Mutating an antibody Fv against an HTH lysR-type domain-containing protein

The target is an HTH lysR-type domain-containing protein from Lactobacillus, possibly a single domain of it.

Target sequence: MNDPDIMLNYLETLLKESNFTRAAEHLYISQPYLTQLIKRVEKKLGTTIINRDKVPFTLTESGQIYYQYLEC

Starting antibody, numbered sequentially along each chain: VH: QVQLQESGPGLVAPSQSLSITCTVSGFSLTEYDVNWVRQPPGKGLEWLGMIDDYGNTYYNSALKSRLSISKDNSKSQVFLKMNSLHTDDTARYYCARLDVDGMDYWGQGTTLTVSS VL: DIVLTQSPASLSASVGETVTITCRASGNVLDAVAWYQQKQGKSPQLLVYYADSLADGVPSRFSGSGSGTQYSLKINSLQPDDFGSYYCQHAYSNSWTFGGGTKLEIK

In silico complex, binder last:
Amino acid sequence: MNDPDIMLNYLETLLKESNFTRAAEHLYISQPYLTQLIKRVEKKLGTTIINRDKVPFTLTESGQIYYQYLEC
Amino acid sequence: QVQLQESGPGLVAPSQSLSITCTVSGFSLTEYDVNWVRQPPGKGLEWLGMIDDYGNTYYNSALKSRLSISKDNSKSQVFLKMNSLHTDDTARYYCARLDVDGMDYWGQGTTLTVSS
Amino acid sequence: DIVLTQSPASLSASVGETVTITCRASGNVLDAVAWYQQKQGKSPQLLVYYADSLADGVPSRFSGSGSGTQYSLKINSLQPDDFGSYYCQHAYSNSWTFGGGTKLEIK
Repeated sequence: MNDPDIMLNYLETLLKESNFTRAAEHLYISQPYLTQLIKRVEKKLGTTIINRDKVPFTLTESGQIYYQYLEC
Repeated sequence: QVQLQESGPGLVAPSQSLSITCTVSGFSLTEYDVNWVRQPPGKGLEWLGMIDDYGNTYYNSALKSRLSISKDNSKSQVFLKMNSLHTDDTARYYCARLDVDGMDYWGQGTTLTVSS
Repeated sequence: DIVLTQSPASLSASVGETVTITCRASGNVLDAVAWYQQKQGKSPQLLVYYADSLADGVPSRFSGSGSGTQYSLKINSLQPDDFGSYYCQHAYSNSWTFGGGTKLEIK
């Protein structure tokens, strides 16, 4: 039940902050909720969308495609 | 096969500490979160807390001062510690795997009785 | 902390009937609601996640709905195996809570 505009805002904020806790604070949601929402997208796609191993966070190849989908 | 198995002391005196171990198989603790839930006899479910796949912990705010959750990924074990036990901590204690779909696999639970 | 008020606390119904159980949250939980079934003496089982998505293997006669602060579980055409307790649970804040439960008994 994810509105593309809301998802785009969440994803952009997460990439900008490169930190789940800070992004959740800016979005006025809890950090576990944000984490689960990203995991839900990744499960539906069957692949990761964010590289979390380094700071700053970056989109994976699949993440870039998903991001473009949300912009449409 | 995904399985979770709780192991605990069974009987503990008031004011003592509880330690329960959840041993998991069929999945990795680096990929799934694990929750702790308890159920007093004849009563409903109470969420205690969880440890996520990265090791972050979250606790029931009413119990947070008494709870500690940790894990050992290499041993496939999650640990619940609760301090300063009261008789109303008597309950069945469950561990459950959280998928993004919810708590999809549960252990059978282990009973803790807090009594003098 | 977000409190879930589940109603009714108990319910008697006959096989073949349709029942609805409600879960009201004290604040917006943004669809982060799950429903669990617990049969006597057994561990809970996931029925519904994210308000309206059925868990794997759950019959289509179960359905979840709602948004914001108001959520429901509907069971169409009750079967004998459906009697037991039902719990809603939110996963929105840093401190998750269950509703008080609904005991569904055979009439």

All structures and binding outcomes here are computed predictions, not measurements.

Round 1. The mutations are VH Y58F and V100G. VH Y58 hydrogen-bonds to target Q31 and rests on P32, while VH V100 lies against target K39, R40 and K43. The pair is predicted to be tolerated, with no real gain, so the starting antibody remains the working design. VH F58 still covers target Q31 and P32 without a hydroxyl, but VH G100 only grazes the target. VH L98 and VL W96 gain contacts as VL Y92 loses some, so the changes may cancel.

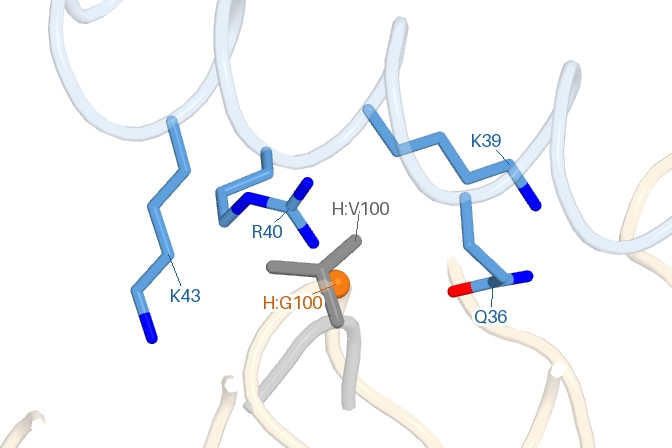
VH V100G beside target Q36, K39, R40 and K43, with the old side chain gray, the new one orange and target residues blue. Each close-up shows one of several predicted models, with close polar atoms joined by dashes; the text goes by what most predictions agree on, which may be fewer bonds.

Round 2. VL A91S adds a hydroxyl to a residue that just brushes target Y33. Computed binding stays about level, and the mutation is set aside. The serine finds no lasting partner on the target. Nearby, VH D101 trades its salt bridge with target K43 for one with R40, plausibly an even exchange.

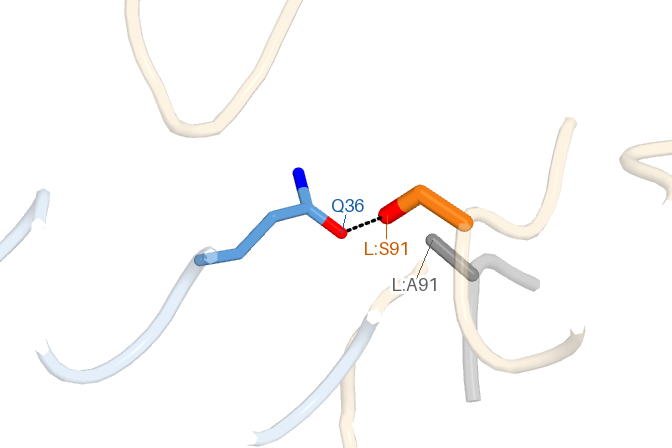
VL A91S, shown with target Q36.

Round 3. VH V100I is combined with VL Y50K and D52N. VH V100 contacts target K39, R40 and K43. VL Y50 lies against target M1 and R40 and hydrogen-bonds to N2 and Y33, while VL D52 skims M1. The variant comes out far behind in the prediction and is dropped. Its placement is too uncertain to assign contacts. Adding a positive charge and removing a negative one near target R40 could be costly, but no mutation is isolated.

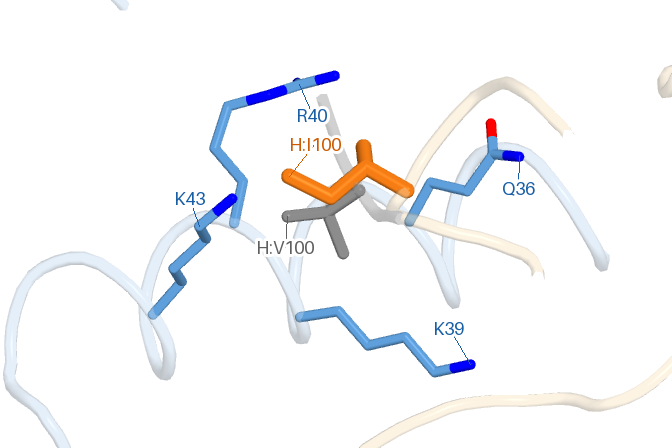
VH V100I with target Q36, K39, R40 and K43.

Round 4. VL S93T adds a methyl group to a serine in faint contact with target S30 and P32. It is predicted to be neutral and is not kept. The threonine stays just as peripheral, and VL Y92 loses its hydrogen bond to the backbone of target Y28 at little apparent cost.

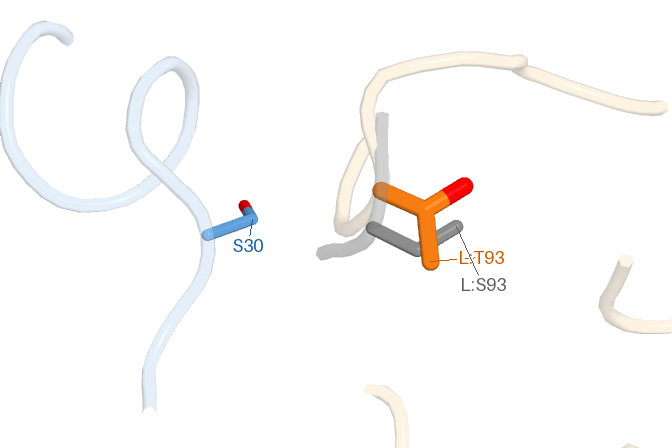
VL S93T next to target S30.

Round 5. This round pairs VL Y92N with S93I. VL Y92 sits against target I29 and Y33, bonds to the Y28 backbone and uses its own backbone to bond to S30. VL S93 grazes target S30 and P32. Computed binding goes down sharply, and the starting design stays. No reliable arrangement emerges. Losing the well-connected aromatic ring is a likely cause, though the branched isoleucine may contribute.

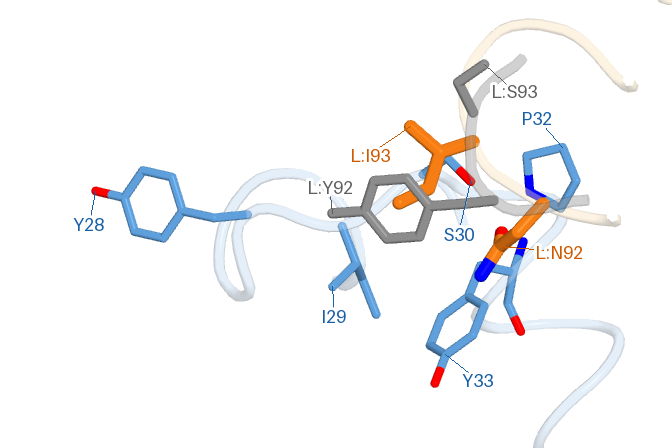
VL Y92N and S93I, overlaid on the earlier design's pose, with target Y28, I29, S30, P32 and Y33.

Round 6. The mutations are VH Y58F, VH D101G and VL L30N. VH Y58 contacts target Q31 and P32, VH D101 forms a salt bridge with target K43, and VL L30 holds target Y33 through packing and a backbone hydrogen bond. The trio is computed to be favorable and becomes the working design. VH F58 and VL N30 keep their predecessors' packing partners. The salt bridge disappears, but the backbones of VH V100 and G101 now both bond to target Q36, and VH L98 leans against it. Glycine may let the CDR-H3 loop settle around this glutamine, although the three mutations share the credit.

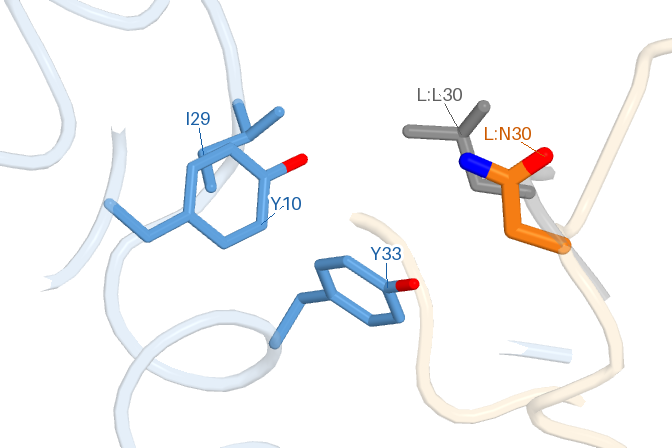
VL L30N among target Y10, I29 and Y33.

Round 7. VH D53G comes with VL A32K. VH D53 pairs with the charge of target K39, and VL A32 fits against target Y33. Together they are predicted to be severely damaging and are discarded. The complex cannot be modelled with any certainty. One mutation deletes a salt bridge and the other puts a long, charged chain where a methyl group sat, so either could be responsible.

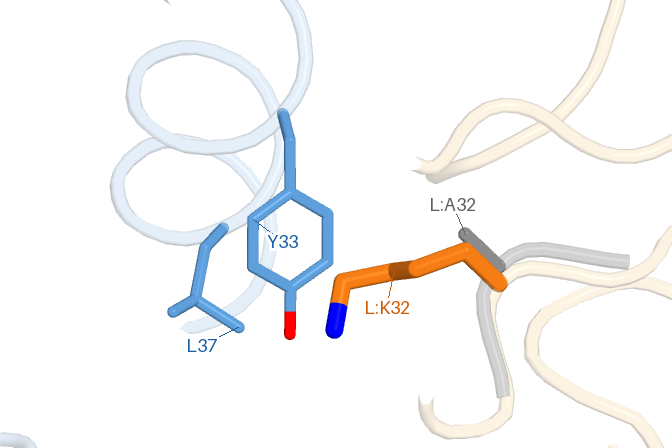
VL A32K, superimposed on the earlier design's pose, with target Y33 and L37.

Round 8. VH G101T places a side chain on the glycine whose backbone bonds to target Q36. It comes out behind in the prediction, so glycine stays. The threonine only skims target K43, and the backbone bonds from both VH 100 and 101 to target Q36 vanish. This single mutation suggests that the loop needs glycine's small size or conformational freedom here.

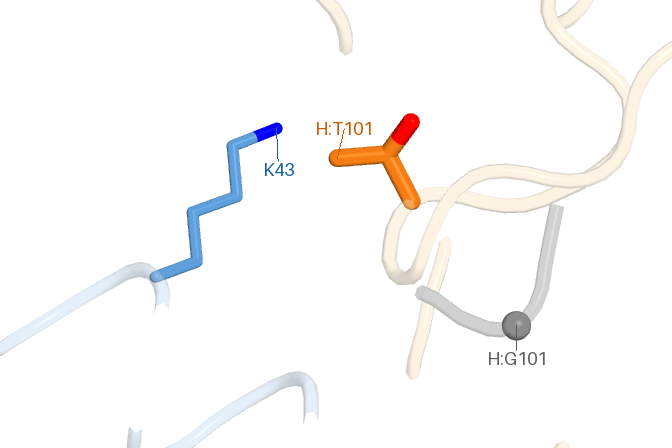
VH G101T near target K43, with the old binder laid onto the new pose.

Round 9. VL S93T returns, now with the round 6 mutations present. The serine still only brushes target S30 and P32. This time computed binding goes up, and the threonine joins the working design. Its own contacts remain faint and do not explain the gain. Elsewhere, VH M50 meets target P32 and VH Y54 hydrogen-bonds to target R52, so the effect may be indirect and dependent on the earlier mutations.

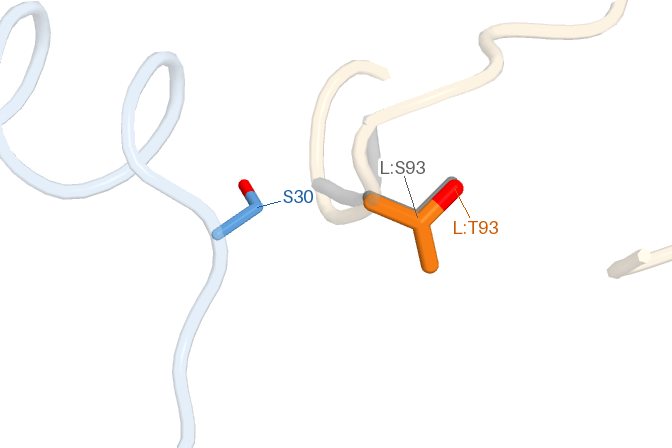
VL S93T and the neighboring target S30.

Round 10. VH F58I is joined by VL Y50L and A91S. VH F58 covers target Q31 and P32, VL Y50 rests against target R40, and VL A91 grazes target Y33. The set is computed to be strongly unfavorable and is not adopted. VH I58 retains only target P32, VL L50 still meets R40, and VL S91 stays marginal. Both CDR-H3 backbone bonds to target Q36 are lost. Replacing flat rings with branched aliphatic chains may shift how the antibody sits.

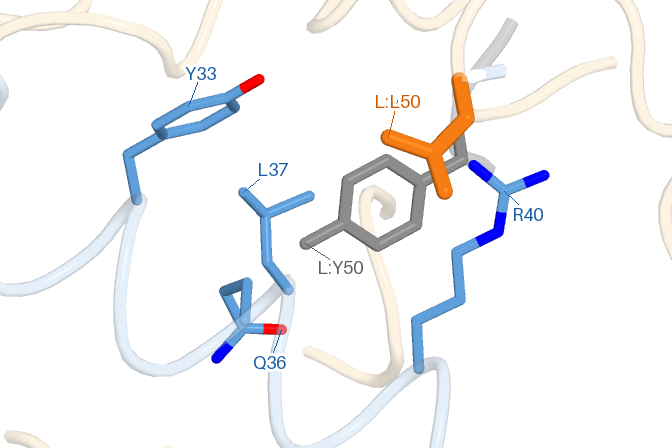
VL Y50L with target Y33, Q36, L37 and R40.

Round 11. The mutations are VL N30Q and A91R. In the working design, VL N30 touches and hydrogen-bonds to target Y33, which VL A91 scarcely reaches. The variant falls far behind in the prediction and is dropped. It has no dependable placement. Arginine may be too large for the space at VL 91, but the longer amide at VL 30 cannot be cleared of blame.

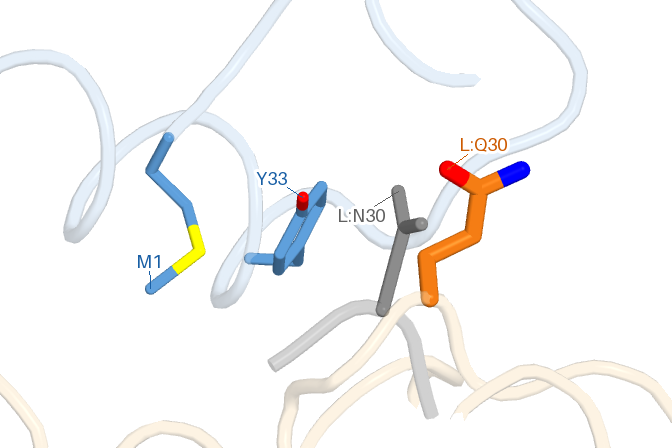
VL N30Q with target M1 and Y33.

Round 12. VL N30F, S53N and Y92W are made together. VL N30 and Y92 both contact target Y33, the latter also bonding to S30 through its backbone, while VL S53 skims target R40. Computed binding drops steeply, leaving the working design unchanged. VL W92 keeps the tyrosine's contacts and adds target I29, and VL N53 remains peripheral. VL F30, however, loses the hydrogen bond and most of its contact with target Y33. That loosened hold is a plausible cause, though it is not isolated.

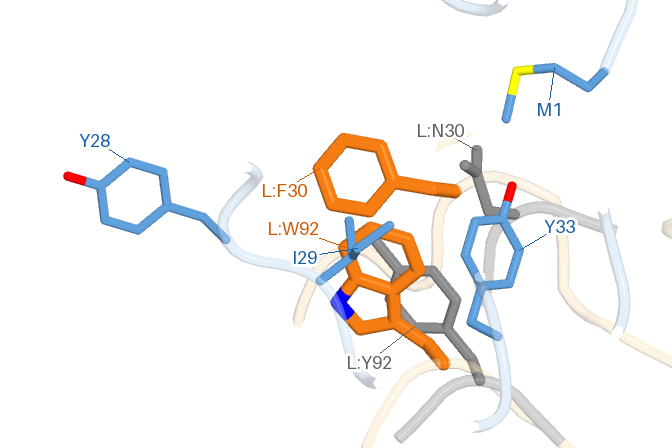
VL Y92W and N30F with target M1, Y28, I29 and Y33.

Round 13. VL A91S is tried alone on the present working design, where the alanine lightly touches target Y33. It is predicted to be tolerated but brings no advantage, so alanine stays. The serine makes the same faint contact. Either small residue seems to fit, which points to the other two mutations as the likelier problem in round 10.

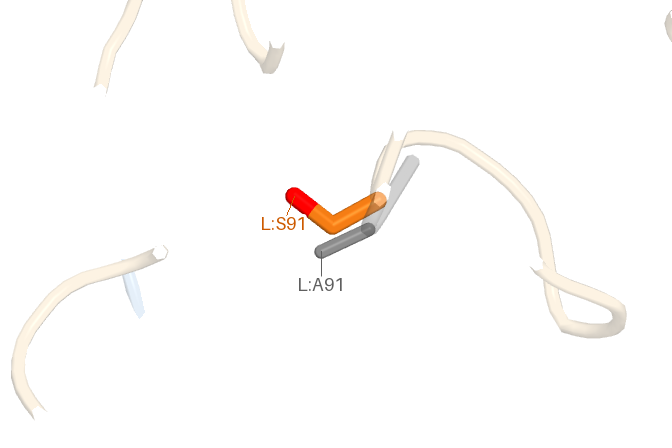
VL A91S, with no target residue close enough to be drawn.

Round 14. VH D52N and L98Y are combined with VL Y50L. VH D52 grazes target Q31, VH L98 leans on target Q36, and VL Y50 lies against target R40. The combination is predicted to be highly damaging and is discarded. Its contacts cannot be assigned reliably. A tyrosine at VH 98 might crowd target Q36. Also, every variant lacking VL Y50 has fared badly, though always with other mutations present.

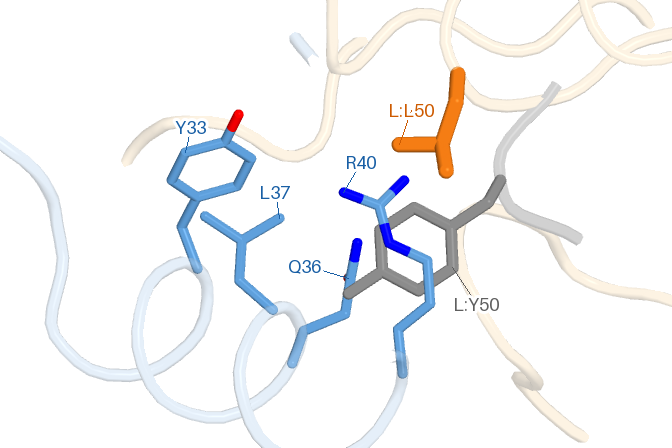
VL Y50L shown against target Y33, Q36, L37 and R40.

Round 15. VH F58W and VL N30R enlarge two contact residues. The phenylalanine covers target Q31 and P32, and the asparagine holds target Y33. The pair is computed to be unfavorable and is not kept. VH W58 retains both partners, and VL R30 keeps target Y33 while adding a hydrogen bond to Y10. Only the contact of VH M50 with target P32 is lost, so the contacts explain little. An extra hydrogen bond does not ensure better predicted binding.

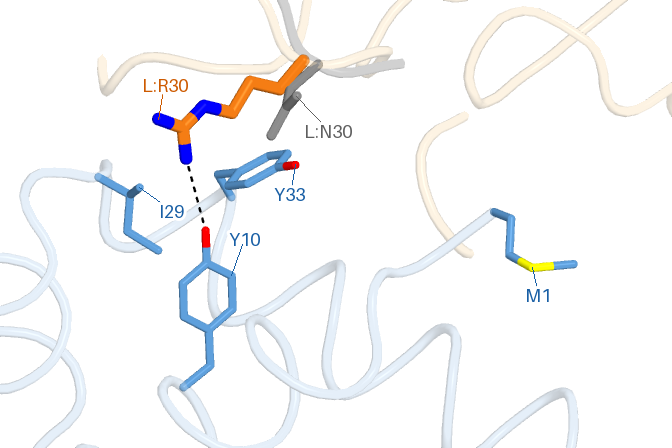
VL N30R with target M1, Y10, I29 and Y33.

Round 16. VH V100G is now made alone. The valine lies against target R40 and K43, and its backbone bonds to Q36. Glycine comes out ahead in the prediction and enters the working design. The bond to target Q36 survives, VH D99 now lies against target K43, and the VH E31 backbone bonds to target K39. Removing the side chain may let neighboring residues approach more closely. In round 1 this mutation was part of a neutral pair, so its benefit may depend on later changes such as VH G101.

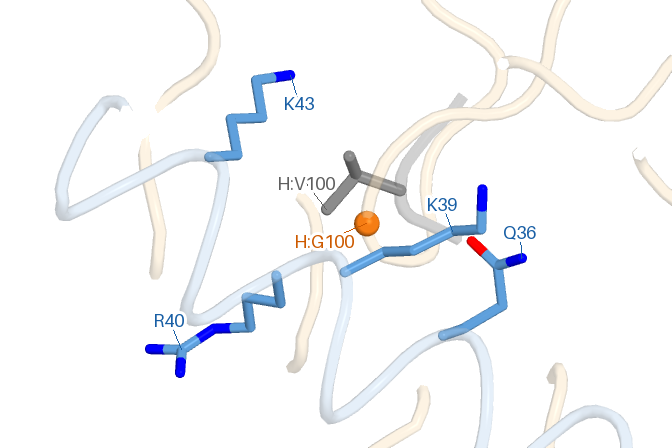
VH V100G in front of target Q36, K39, R40 and K43.

Round 17. The mutations are VH D99Q and G100L. VH D99 rests against target K43 in a salt bridge, and the VH G100 backbone bonds to target Q36. Computed binding goes down markedly, and neither is kept. VH L100 preserves that bond and contacts target K39, R40 and K43, but VH Q99 loses the salt bridge and hardly reaches the target. Hydrogen bonds from VH E31, VH Y54 and VL N30 also disappear. The lost charge, the added bulk or both probably outweigh the new packing.

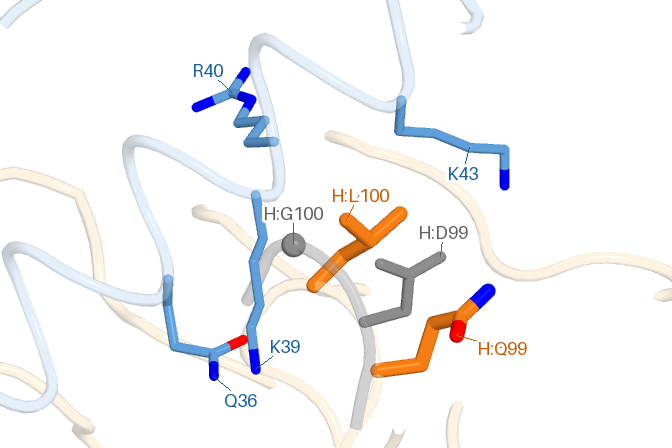
VH G100L and D99Q with target Q36, K39, R40 and K43.

Round 18. VH D52T is paired with VL S53D. VH D52 brushes target Q31, and VL S53 is just within reach of target R40 and K44. The pair is predicted to be advantageous and becomes the working design. VL D53 forms salt bridges with both basic residues. VH T52 has no persistent target contact, although nearby VH Y54 shifts from target R52 to Q31. Charge complementarity is an appealing explanation, but the threonine may help too.

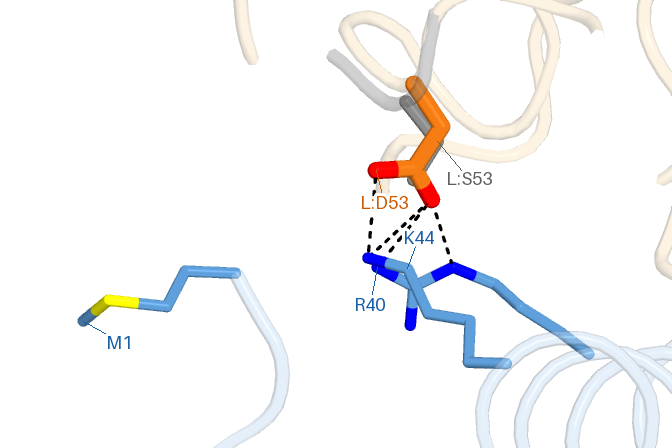
VL S53D with target M1, R40 and K44.

The design from round 18 is the best overall and comes out far ahead of the start in the prediction. It carries VH D52T, Y58F, V100G and D101G, together with VL L30N, S53D and S93T.

Final sequence: VH: QVQLQESGPGLVAPSQSLSITCTVSGFSLTEYDVNWVRQPPGKGLEWLGMITDYGNTFYNSALKSRLSISKDNSKSQVFLKMNSLHTDDTARYYCARLDGGGMDYWGQGTTLTVSS VL: DIVLTQSPASLSASVGETVTITCRASGNVNDAVAWYQQKQGKSPQLLVYYADDLADGVPSRFSGSGSGTQYSLKINSLQPDDFGSYYCQHAYTNSWTFGGGTKLEIK

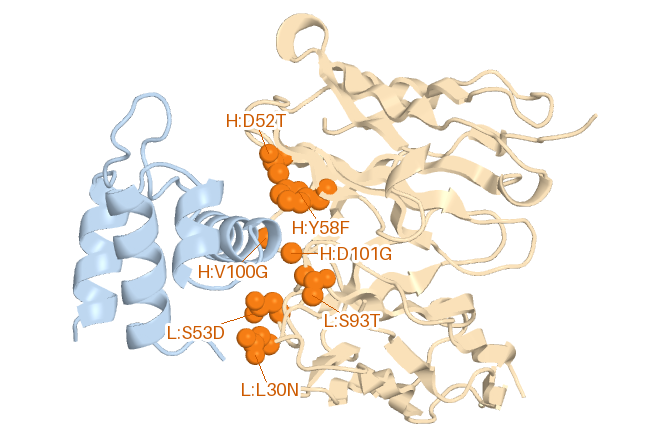
The whole final complex, with the target pale blue, the binder pale orange and side chains that differ from the start as orange spheres.

The predictions favor a binder that meets this target's basic residues with acidic side chains. VH D53 pairs with target K39 and R52, VH D99 and D104 with target K43, and VL D53 with target R40 and K44. At target Q36 they favor a close backbone approach, with glycines at VH 100 and 101, supported by packing from VH L98 and a hydrogen bond from VH D33.

Aromatic side chains carry much of the remaining modelled interface. VH Y54, VH F58 and VL W96 cover the patch around target Q31 and P32, and VL Y49 and Y50 lie against target R40. Target Y33 is held by VL Y92 alongside the compact VL N30 and A32. At the edge, the predictions favor threonine at VL 93 and accept alanine or serine at VL 91.

The clearest things to avoid, according to the predictions, are the branched side chains tried at VH 100 and 101 once glycine is in place next door. Variants that remove the rings at VH 58, VL 50 or VL 92, lose the acids at VH 53 or 99, or put large residues at VL 30, 32 or 91 are also disfavored, although that evidence comes only from combined mutations.